# Tuning a minibinder against a MarR-type protein

The target is an HTH marR-type domain-containing protein, a member of a family of helix-turn-helix transcriptional regulators. Its site is mostly helical, mixing hydrophobic side chains with many arginines and a few polar loop residues.

Target sequence: MTDRRLAISAWESLFRAQHEILREISGDFGEDELTQAEYDVLLTVVRGDDNSARLRDVTANMLISQPSVSRLVDRMVARDLISKCVDPLDGRGAIVRATERGAAAFRRLATVHGRSIAERMSVLSDDELAQLQQLTAKLRGA

Starting minibinder, 78 residues long: MSEEEKRLLDFLEFLRKPAEELIEQIKNNEDEADIYQDKLEFVKKQGRLIVEVFEEEFPDADEKAKEKIKEYKEFFYS

Computed backbone of the complex, before any changes:
Amino acid sequence: MTDRRLAISAWESLFRAQHEILREISGDFGEDELTQAEYDVLLTVVRGDDNSARLRDVTANMLISQPSVSRLVDRMVARDLISKCVDPLDGRGAIVRATERGAAAFRRLATVHGRSIAERMSVLSDDELAQLQQLTAKLRGA
Amino acid sequence: MSEEEKRLLDFLEFLRKPAEELIEQIKNNEDEADIYQDKLEFVKKQGRLIVEVFEEEFPDADEKAKEKIKEYKEFFYS
């Protein structure tokens, strides 16, 4: 049986950590390359097969509403960072694919951002990082 | 005031700062204002949840604690 006060306290601790870490690493982004939100879209897309992902999978990896993701994706299409087409397996869905320009912009920032993340997470040992991945996967239902 | 009451009030104060920052970002960033509004609503929802936990757990909280909860409630339900 879960201790309710401990469960709430653990959730608060997770929220505080997420917020503080995000603030510290968000300085890697600017308007001239990619915003944080644009980078987050490309992170999902570039990890996908053929530099593509379903819009629903992009949305699932972001903490904003589906309409906001849809508008963001449309702005990114206008900037030639991604392209969008109808999902052939789901006519109501869309496939998002990184353009050459979008993939290049992502890779330039991913190097800097990856170093920022690694440095910030280095307060934990490799074993602790693995445990963190395990615990957060459990919270997500994986 | 109990330690649990203090912890919940401290977390409400912690949540106020990122909410205020998001309010400023909405004013200052027209192109991504919708994104910041979604994030603000998420933070406000967390604040509302913690207010509900406090009121459920501590109906007999002293008047100073009740006054603080009223202020947080006004903020997070706005």

The binder's first helix lies along the target helix bearing R5, F15, H19 and R23. Its second helix reaches both that target helix and a region around target I64, S68 and R75, while the connecting binder loop sits beside target T35.

Binding has not been measured: every structure and outcome here is a computed prediction. Each trial makes one swap in the binder and compares it with the baseline, the best design so far.

## Trial 1: I35M

What happens to binding in the I35M variant?

Prediction: It likely drops sharply. In the second helix, binder I35 rests against target I64 and L72. Methionine keeps I64 but trades L72 for target A37, and binder D34 loses its salt bridge to target R75. The longer, unbranched chain seems to fit poorly and unsettle its neighbors. The baseline keeps I35.

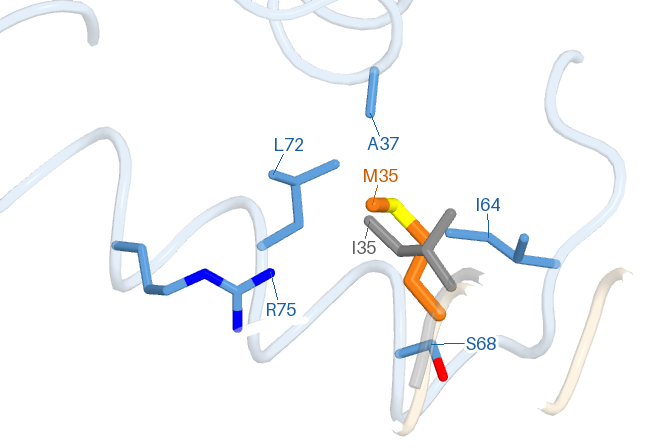
I35M near target I64 and L72, with the old side chain gray, the new one orange and target residues blue. Here and below, any dashes link polar atoms that lie close in one sampled model; the text counts only contacts that most of the models share.

## Trial 2: D34L

What's the binding verdict on D34L?

Prediction: Unfavorable, with much weaker binding expected. Binder D34, early in the second helix, forms salt bridges with target R71 and R75. Leucine still touches R71 but has no charge to offer. Binder E32 picks up R75, apparently without making up the loss. The swap is dropped.

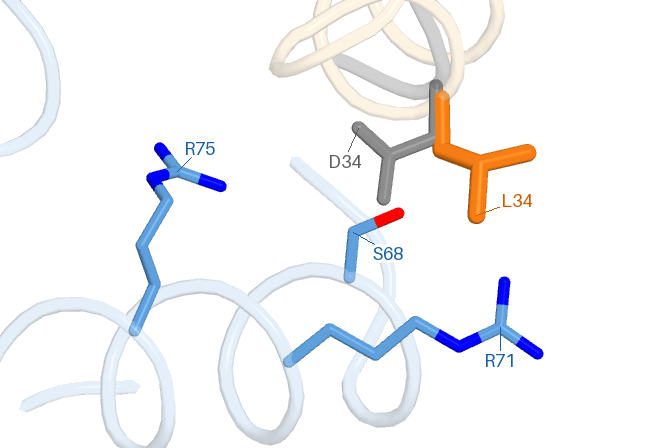
D34L beside target S68, R71 and R75.

## Trial 3: E57D

True or false: E57D would cost the binder some of its binding.

Prediction: False; binding is likely retained. At this late position in the second helix, aspartate pairs with target R4 and R5 just as glutamate does, suggesting that charge matters more than reach. With no clear gain, E57 stays.

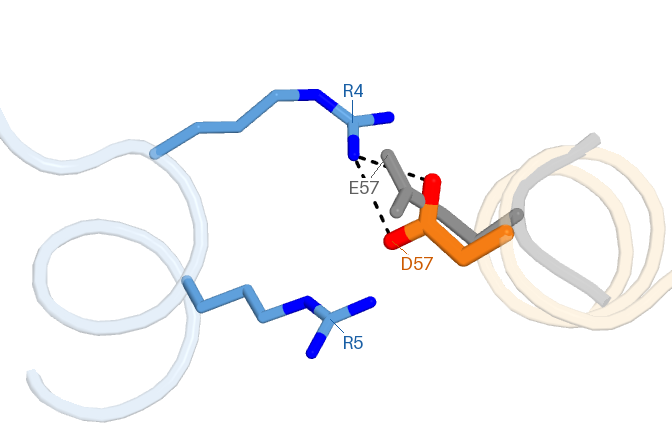
E57D with target R4 and R5.

## Trial 4: R7V

Does R7V reduce how well the binder holds onto the target?

Prediction: Yes, the modelled hold is reduced. In the first helix, binder R7 touches target S9 and forms a salt bridge with target E12. Valine meets target I8 instead, and binder D10 and F11 lose contact with target R16. The new hydrophobic contact probably cannot repay these losses. R7 is kept.

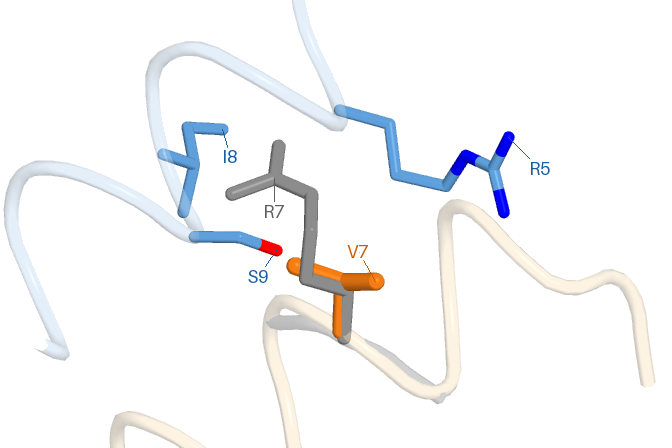
R7V near target R5, I8 and S9, with the old binder laid onto the new pose.

## Trial 5: E32W

What happens to binding with E32W?

Prediction: It likely falls a long way. Binder E32, in the connecting loop, lies against target T35 and hydrogen-bonds to it. The tryptophan cannot be placed reliably, so its contacts offer no explanation, though losing that bond is a plausible cause. The baseline is unchanged.

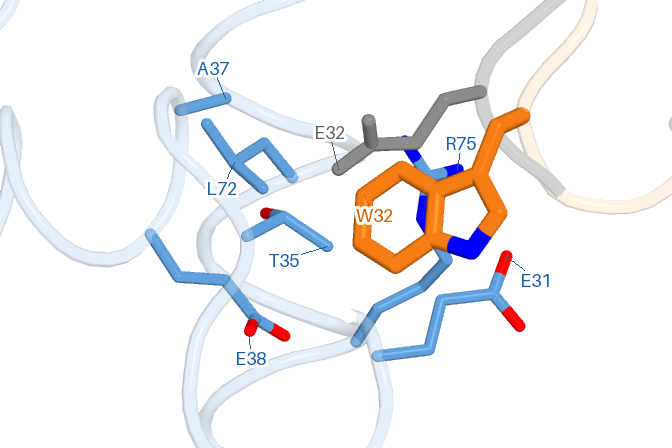
E32W near target T35, E38, L72 and R75.

## Trial 6: P18F

What's the binding verdict on P18F?

Prediction: Favorable, with stronger binding expected. Binder P18 touches only target H19, whereas phenylalanine reaches target F15 as well, and binder E21 gains a hydrogen bond to H19. The ring probably covers this aromatic patch better, and removing a proline may also steady the first helix. P18F joins the baseline.

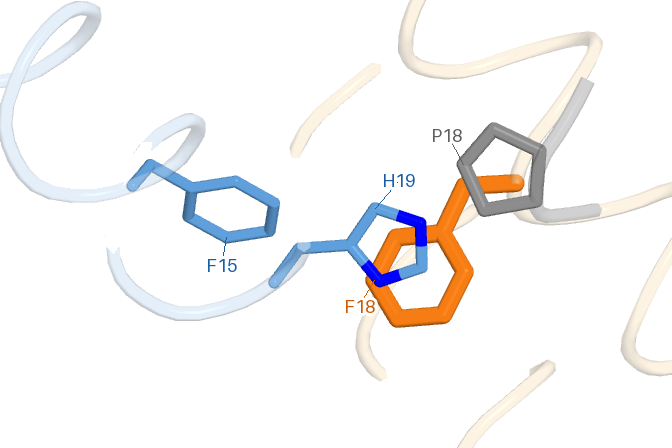
P18F beside target F15 and H19.

## Trial 7: F14Y

True or false: F14Y would cost the binder some of its binding.

Prediction: False; it is predicted to gain binding. In the first helix, binder F14 nestles against target F15, R16 and H19. Tyrosine preserves that packing and adds hydrogen bonds to target H19 and E20, so its hydroxyl appears to supply the gain. F14Y is carried forward with P18F.

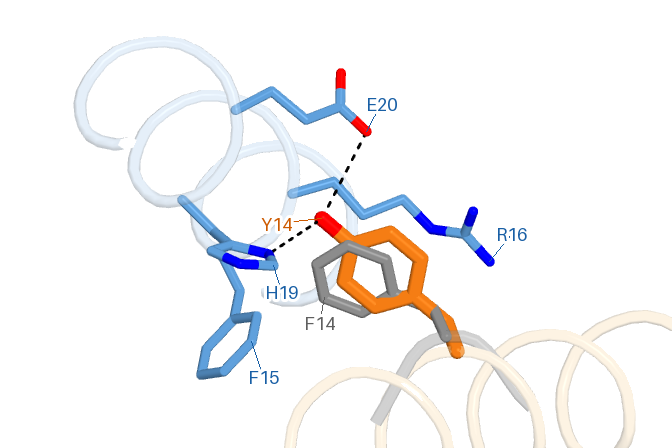
F14Y among target F15, R16, H19 and E20.

## Trial 8: E4W

Does E4W loosen the binder's hold on the target?

Prediction: No, the modelled hold becomes firmer. Near the start of the first helix, binder E4 leans on target R5. Tryptophan keeps that contact and extends to target I8, probably burying more hydrophobic surface under its broad ring. The baseline becomes E4W/F14Y/P18F.

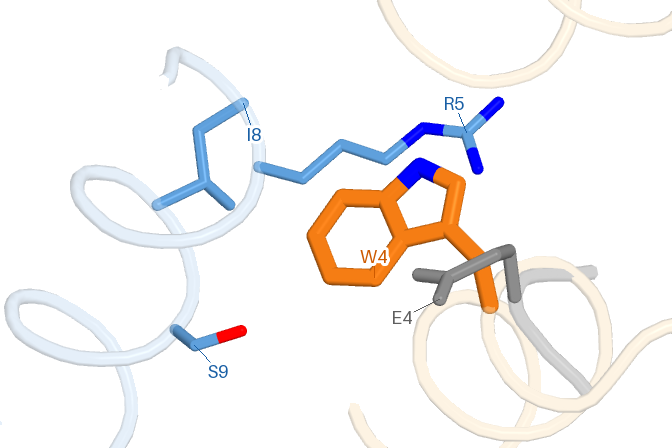
E4W near target R5, I8 and S9.

## Trial 9: E56D

What happens to binding in the E56D variant?

Prediction: It likely stays put. Binder E56, in the second helix, forms a salt bridge with target R4, and so does aspartate. The flexible arginine presumably accommodates either length. The baseline keeps E56.

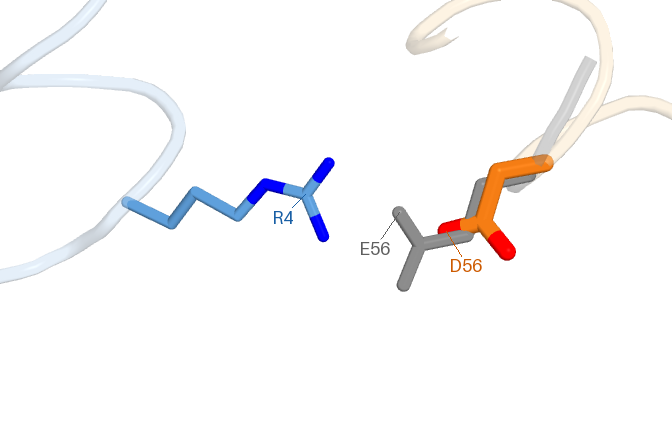
E56D beside target R4.

## Trial 10: V53D

What's the binding verdict on V53D?

Prediction: Indifferent, with no real change expected. Binder V53, in the second helix, touches target I8. Aspartate gives that up for a salt bridge with target R4, while binder E56 loses its own bridge to R4. The arginine seems merely to change partners. V53 stays.

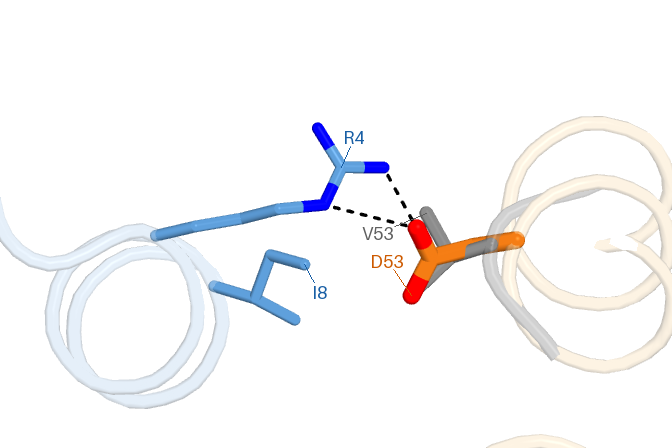
V53D with target R4 and I8.

## Trial 11: F58V

True or false: F58V would cost the binder some of its binding.

Prediction: False; binding is likely retained. Binder F58, in the loop after the second helix, only grazes target R5, and valine makes no lasting contact with the target. There seems to be little at stake for the interface here. The swap is not adopted.

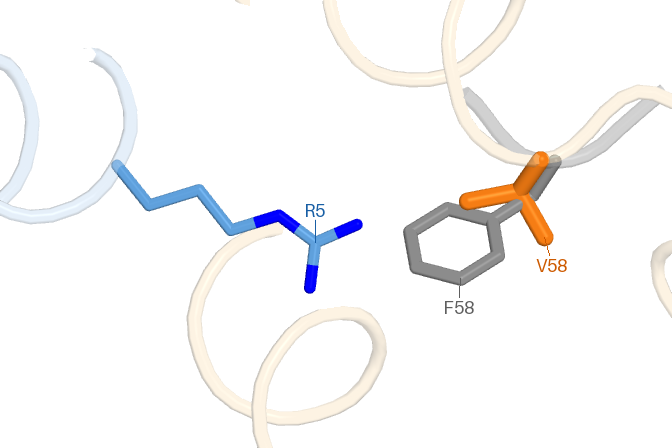
F58V near target R5.

## Trial 12: E32W

Made on the E4W/F14Y/P18F baseline, does E32W reduce the binder's hold?

Prediction: Yes, the modelled hold is greatly reduced. This time the tryptophan settles against target T35, E38, L72 and R75, but it lacks glutamate's hydrogen bond to T35. Broader contact appears to be a poor substitute for a polar, acidic side chain in this loop. E32 remains.

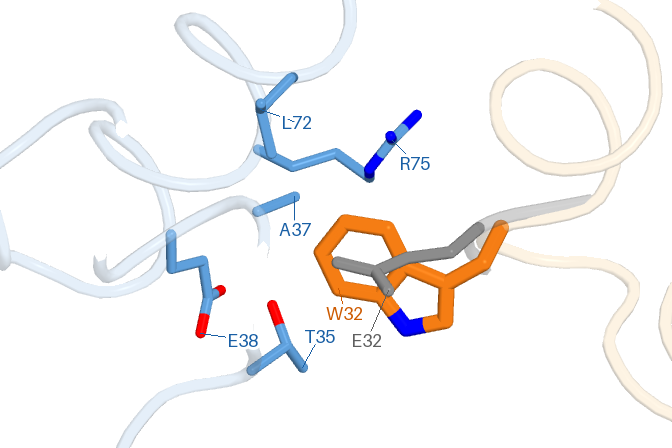
E32W among target T35, E38, L72 and R75.

## Trial 13: I35T

What happens to binding with I35T?

Prediction: It likely goes down. The binder's new threonine still touches target I64 but loses isoleucine's contact with target L72. Threonine is branched like isoleucine, yet smaller and more polar, so it probably covers this hydrophobic patch less well. I35 is kept.

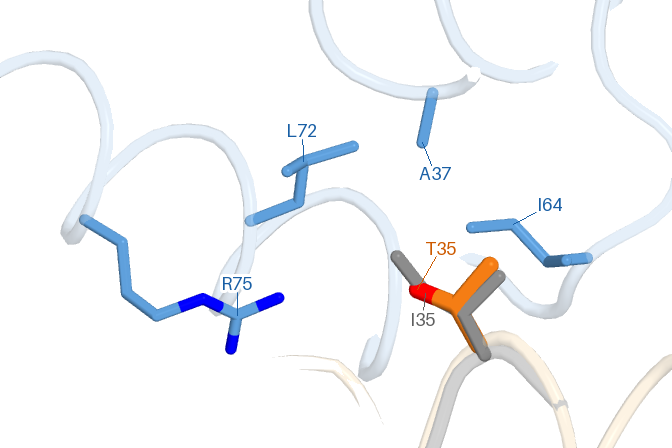
I35T near target A37, I64, L72 and R75.

## Trial 14: D31W

What's the binding verdict on D31W?

Prediction: Indifferent, with binding expected to be about the same. Binder D31, in the connecting loop, hydrogen-bonds to target R75 through its backbone. Tryptophan retains the bond, which may explain why so large a change is tolerated. Its added contact with target E31 brings no clear benefit, and D31 stays.

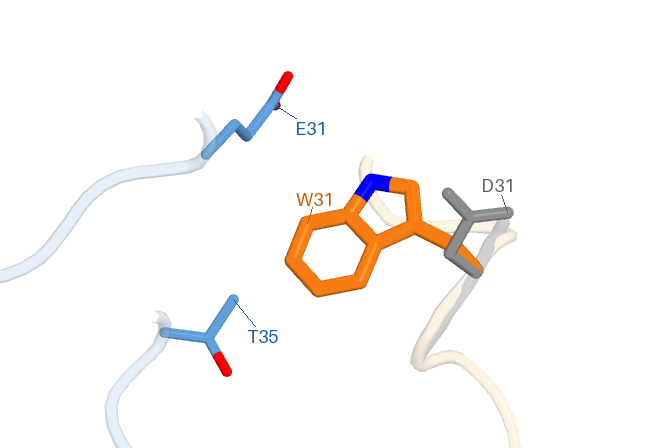
D31W beside target E31 and T35.

## Trial 15: D38V

True or false: D38V would cost the binder some of its binding.

Prediction: True, and the predicted loss is large. In the second helix, binder D38 hydrogen-bonds to the backbone of target S65 and the side chains of target S65 and S68. Valine keeps only the packing against target I64. Binder D34 also loses its bridge to target R75, and binder I35 parts from target L72, suggesting that the aspartate positions this whole region. The swap is dropped.

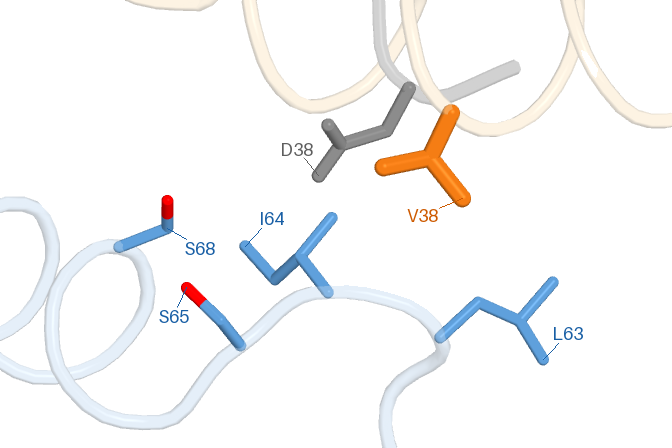
D38V with target I64, S65 and S68.

## Trial 16: D34Q

Does D34Q reduce how well the binder holds on?

Prediction: Yes, the modelled hold is reduced. Glutamine gives up the salt bridges to target R71 and R75 and merely brushes target S68. As with leucine, binder E32 pairs with R75 instead. Together, the swaps suggest that binder position 34 needs negative charge and that polarity alone falls short. D34 remains.

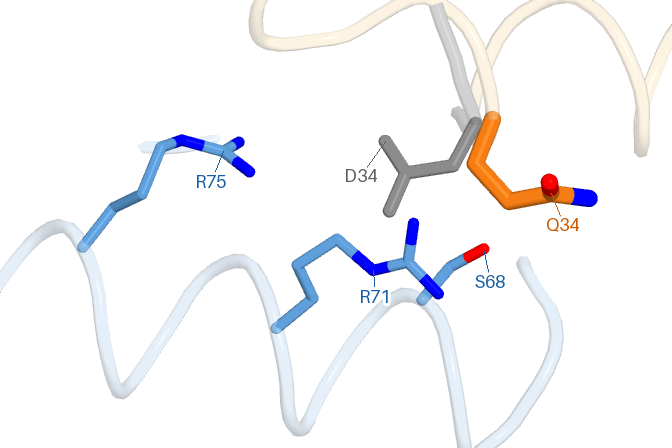
D34Q near target S68, R71 and R75.

## Trial 17: E57M

What happens to binding in the E57M variant?

Prediction: It likely goes down. In this baseline, binder E57 forms a salt bridge with target R5, whereas methionine can only lie against it. Since aspartate is tolerated here, the missing charge is the probable cause. E57 stays.

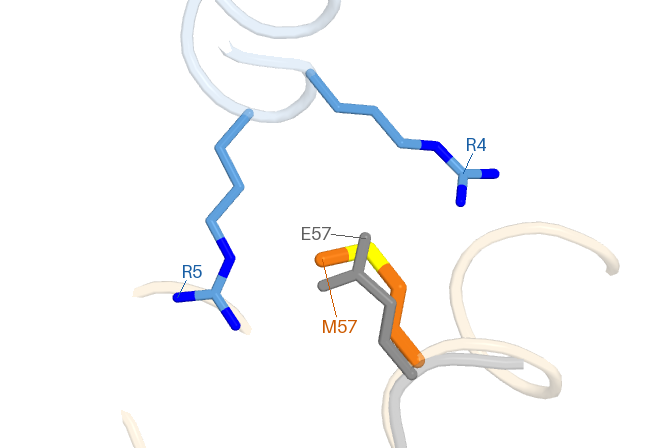
E57M beside target R4 and R5.

## Trial 18: I35A

What's the binding verdict on I35A?

Prediction: Unfavorable, with much weaker binding expected. Alanine touches target I64 but no longer reaches target L72. Methionine and threonine lose that same contact, which suggests that isoleucine's size and shape let it span the patch. The baseline keeps I35.

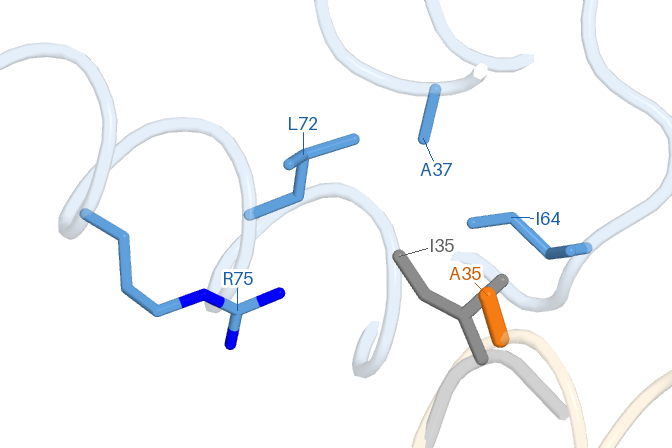
I35A near target A37, I64, L72 and R75.

## Trial 19: E32K

True or false: E32K would cost the binder some of its binding.

Prediction: True, a large loss is predicted. Lysine finds a salt bridge with target E31 but abandons target T35, and the backbone bond from binder D31 to target R75 disappears. As with tryptophan, losing the T35 hydrogen bond may be to blame, and positive charge near R75 could add to the cost. The swap is dropped.

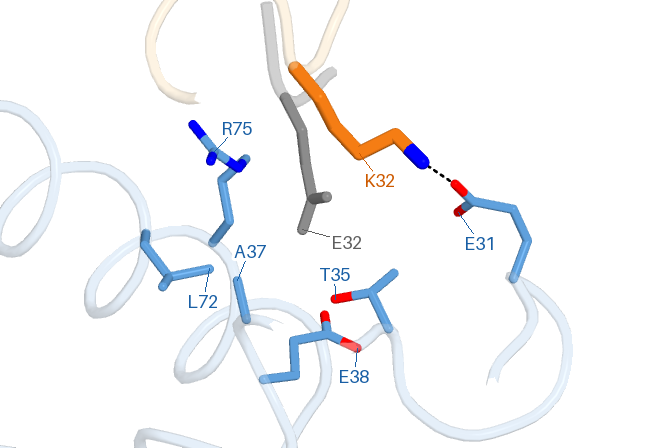
E32K among target E31, T35, E38 and R75.

## The final design: E4W/F14Y/P18F

The best design overall carries E4W/F14Y/P18F, all in the first helix. It is predicted to bind far better than the starting design, and its interface is modelled with confidence.

Final sequence: MSEWEKRLLDFLEYLRKFAEELIEQIKNNEDEADIYQDKLEFVKKQGRLIVEVFEEEFPDADEKAKEKIKEYKEFFYS

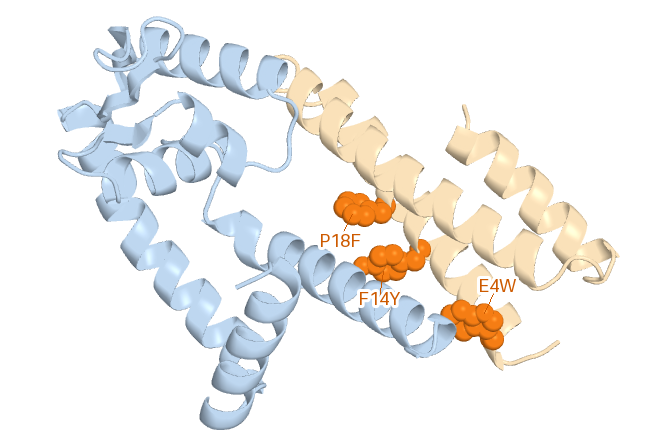
The whole final complex, with the target pale blue, the binder pale orange and the E4W/F14Y/P18F side chains as orange spheres.

## What this target wants from a binder

Along the binder's first helix, the predictions favor aromatic side chains: W4 against target R5 and I8, F18 against target F15 and H19, and Y14, which combines packing with hydrogen bonds to target H19 and E20.

In the connecting loop and early second helix, they favor closely matched chemistry. Binder E32 hydrogen-bonds to target T35, binder D34 pairs with target R71 and R75, and binder D38 engages target S65 and S68. Among these acids, the branched, hydrophobic binder I35 spans target I64 and L72.

Binder positions 31, 53 and 58 tolerate the swaps tried, and either acid serves at 56 and 57. The predictions argue against replacing the acids at binder positions 32, 34, 38 and 57 with uncharged side chains, reversing the charge at 32, trading R7 for valine, or giving position 35 a side chain that loses touch with target L72.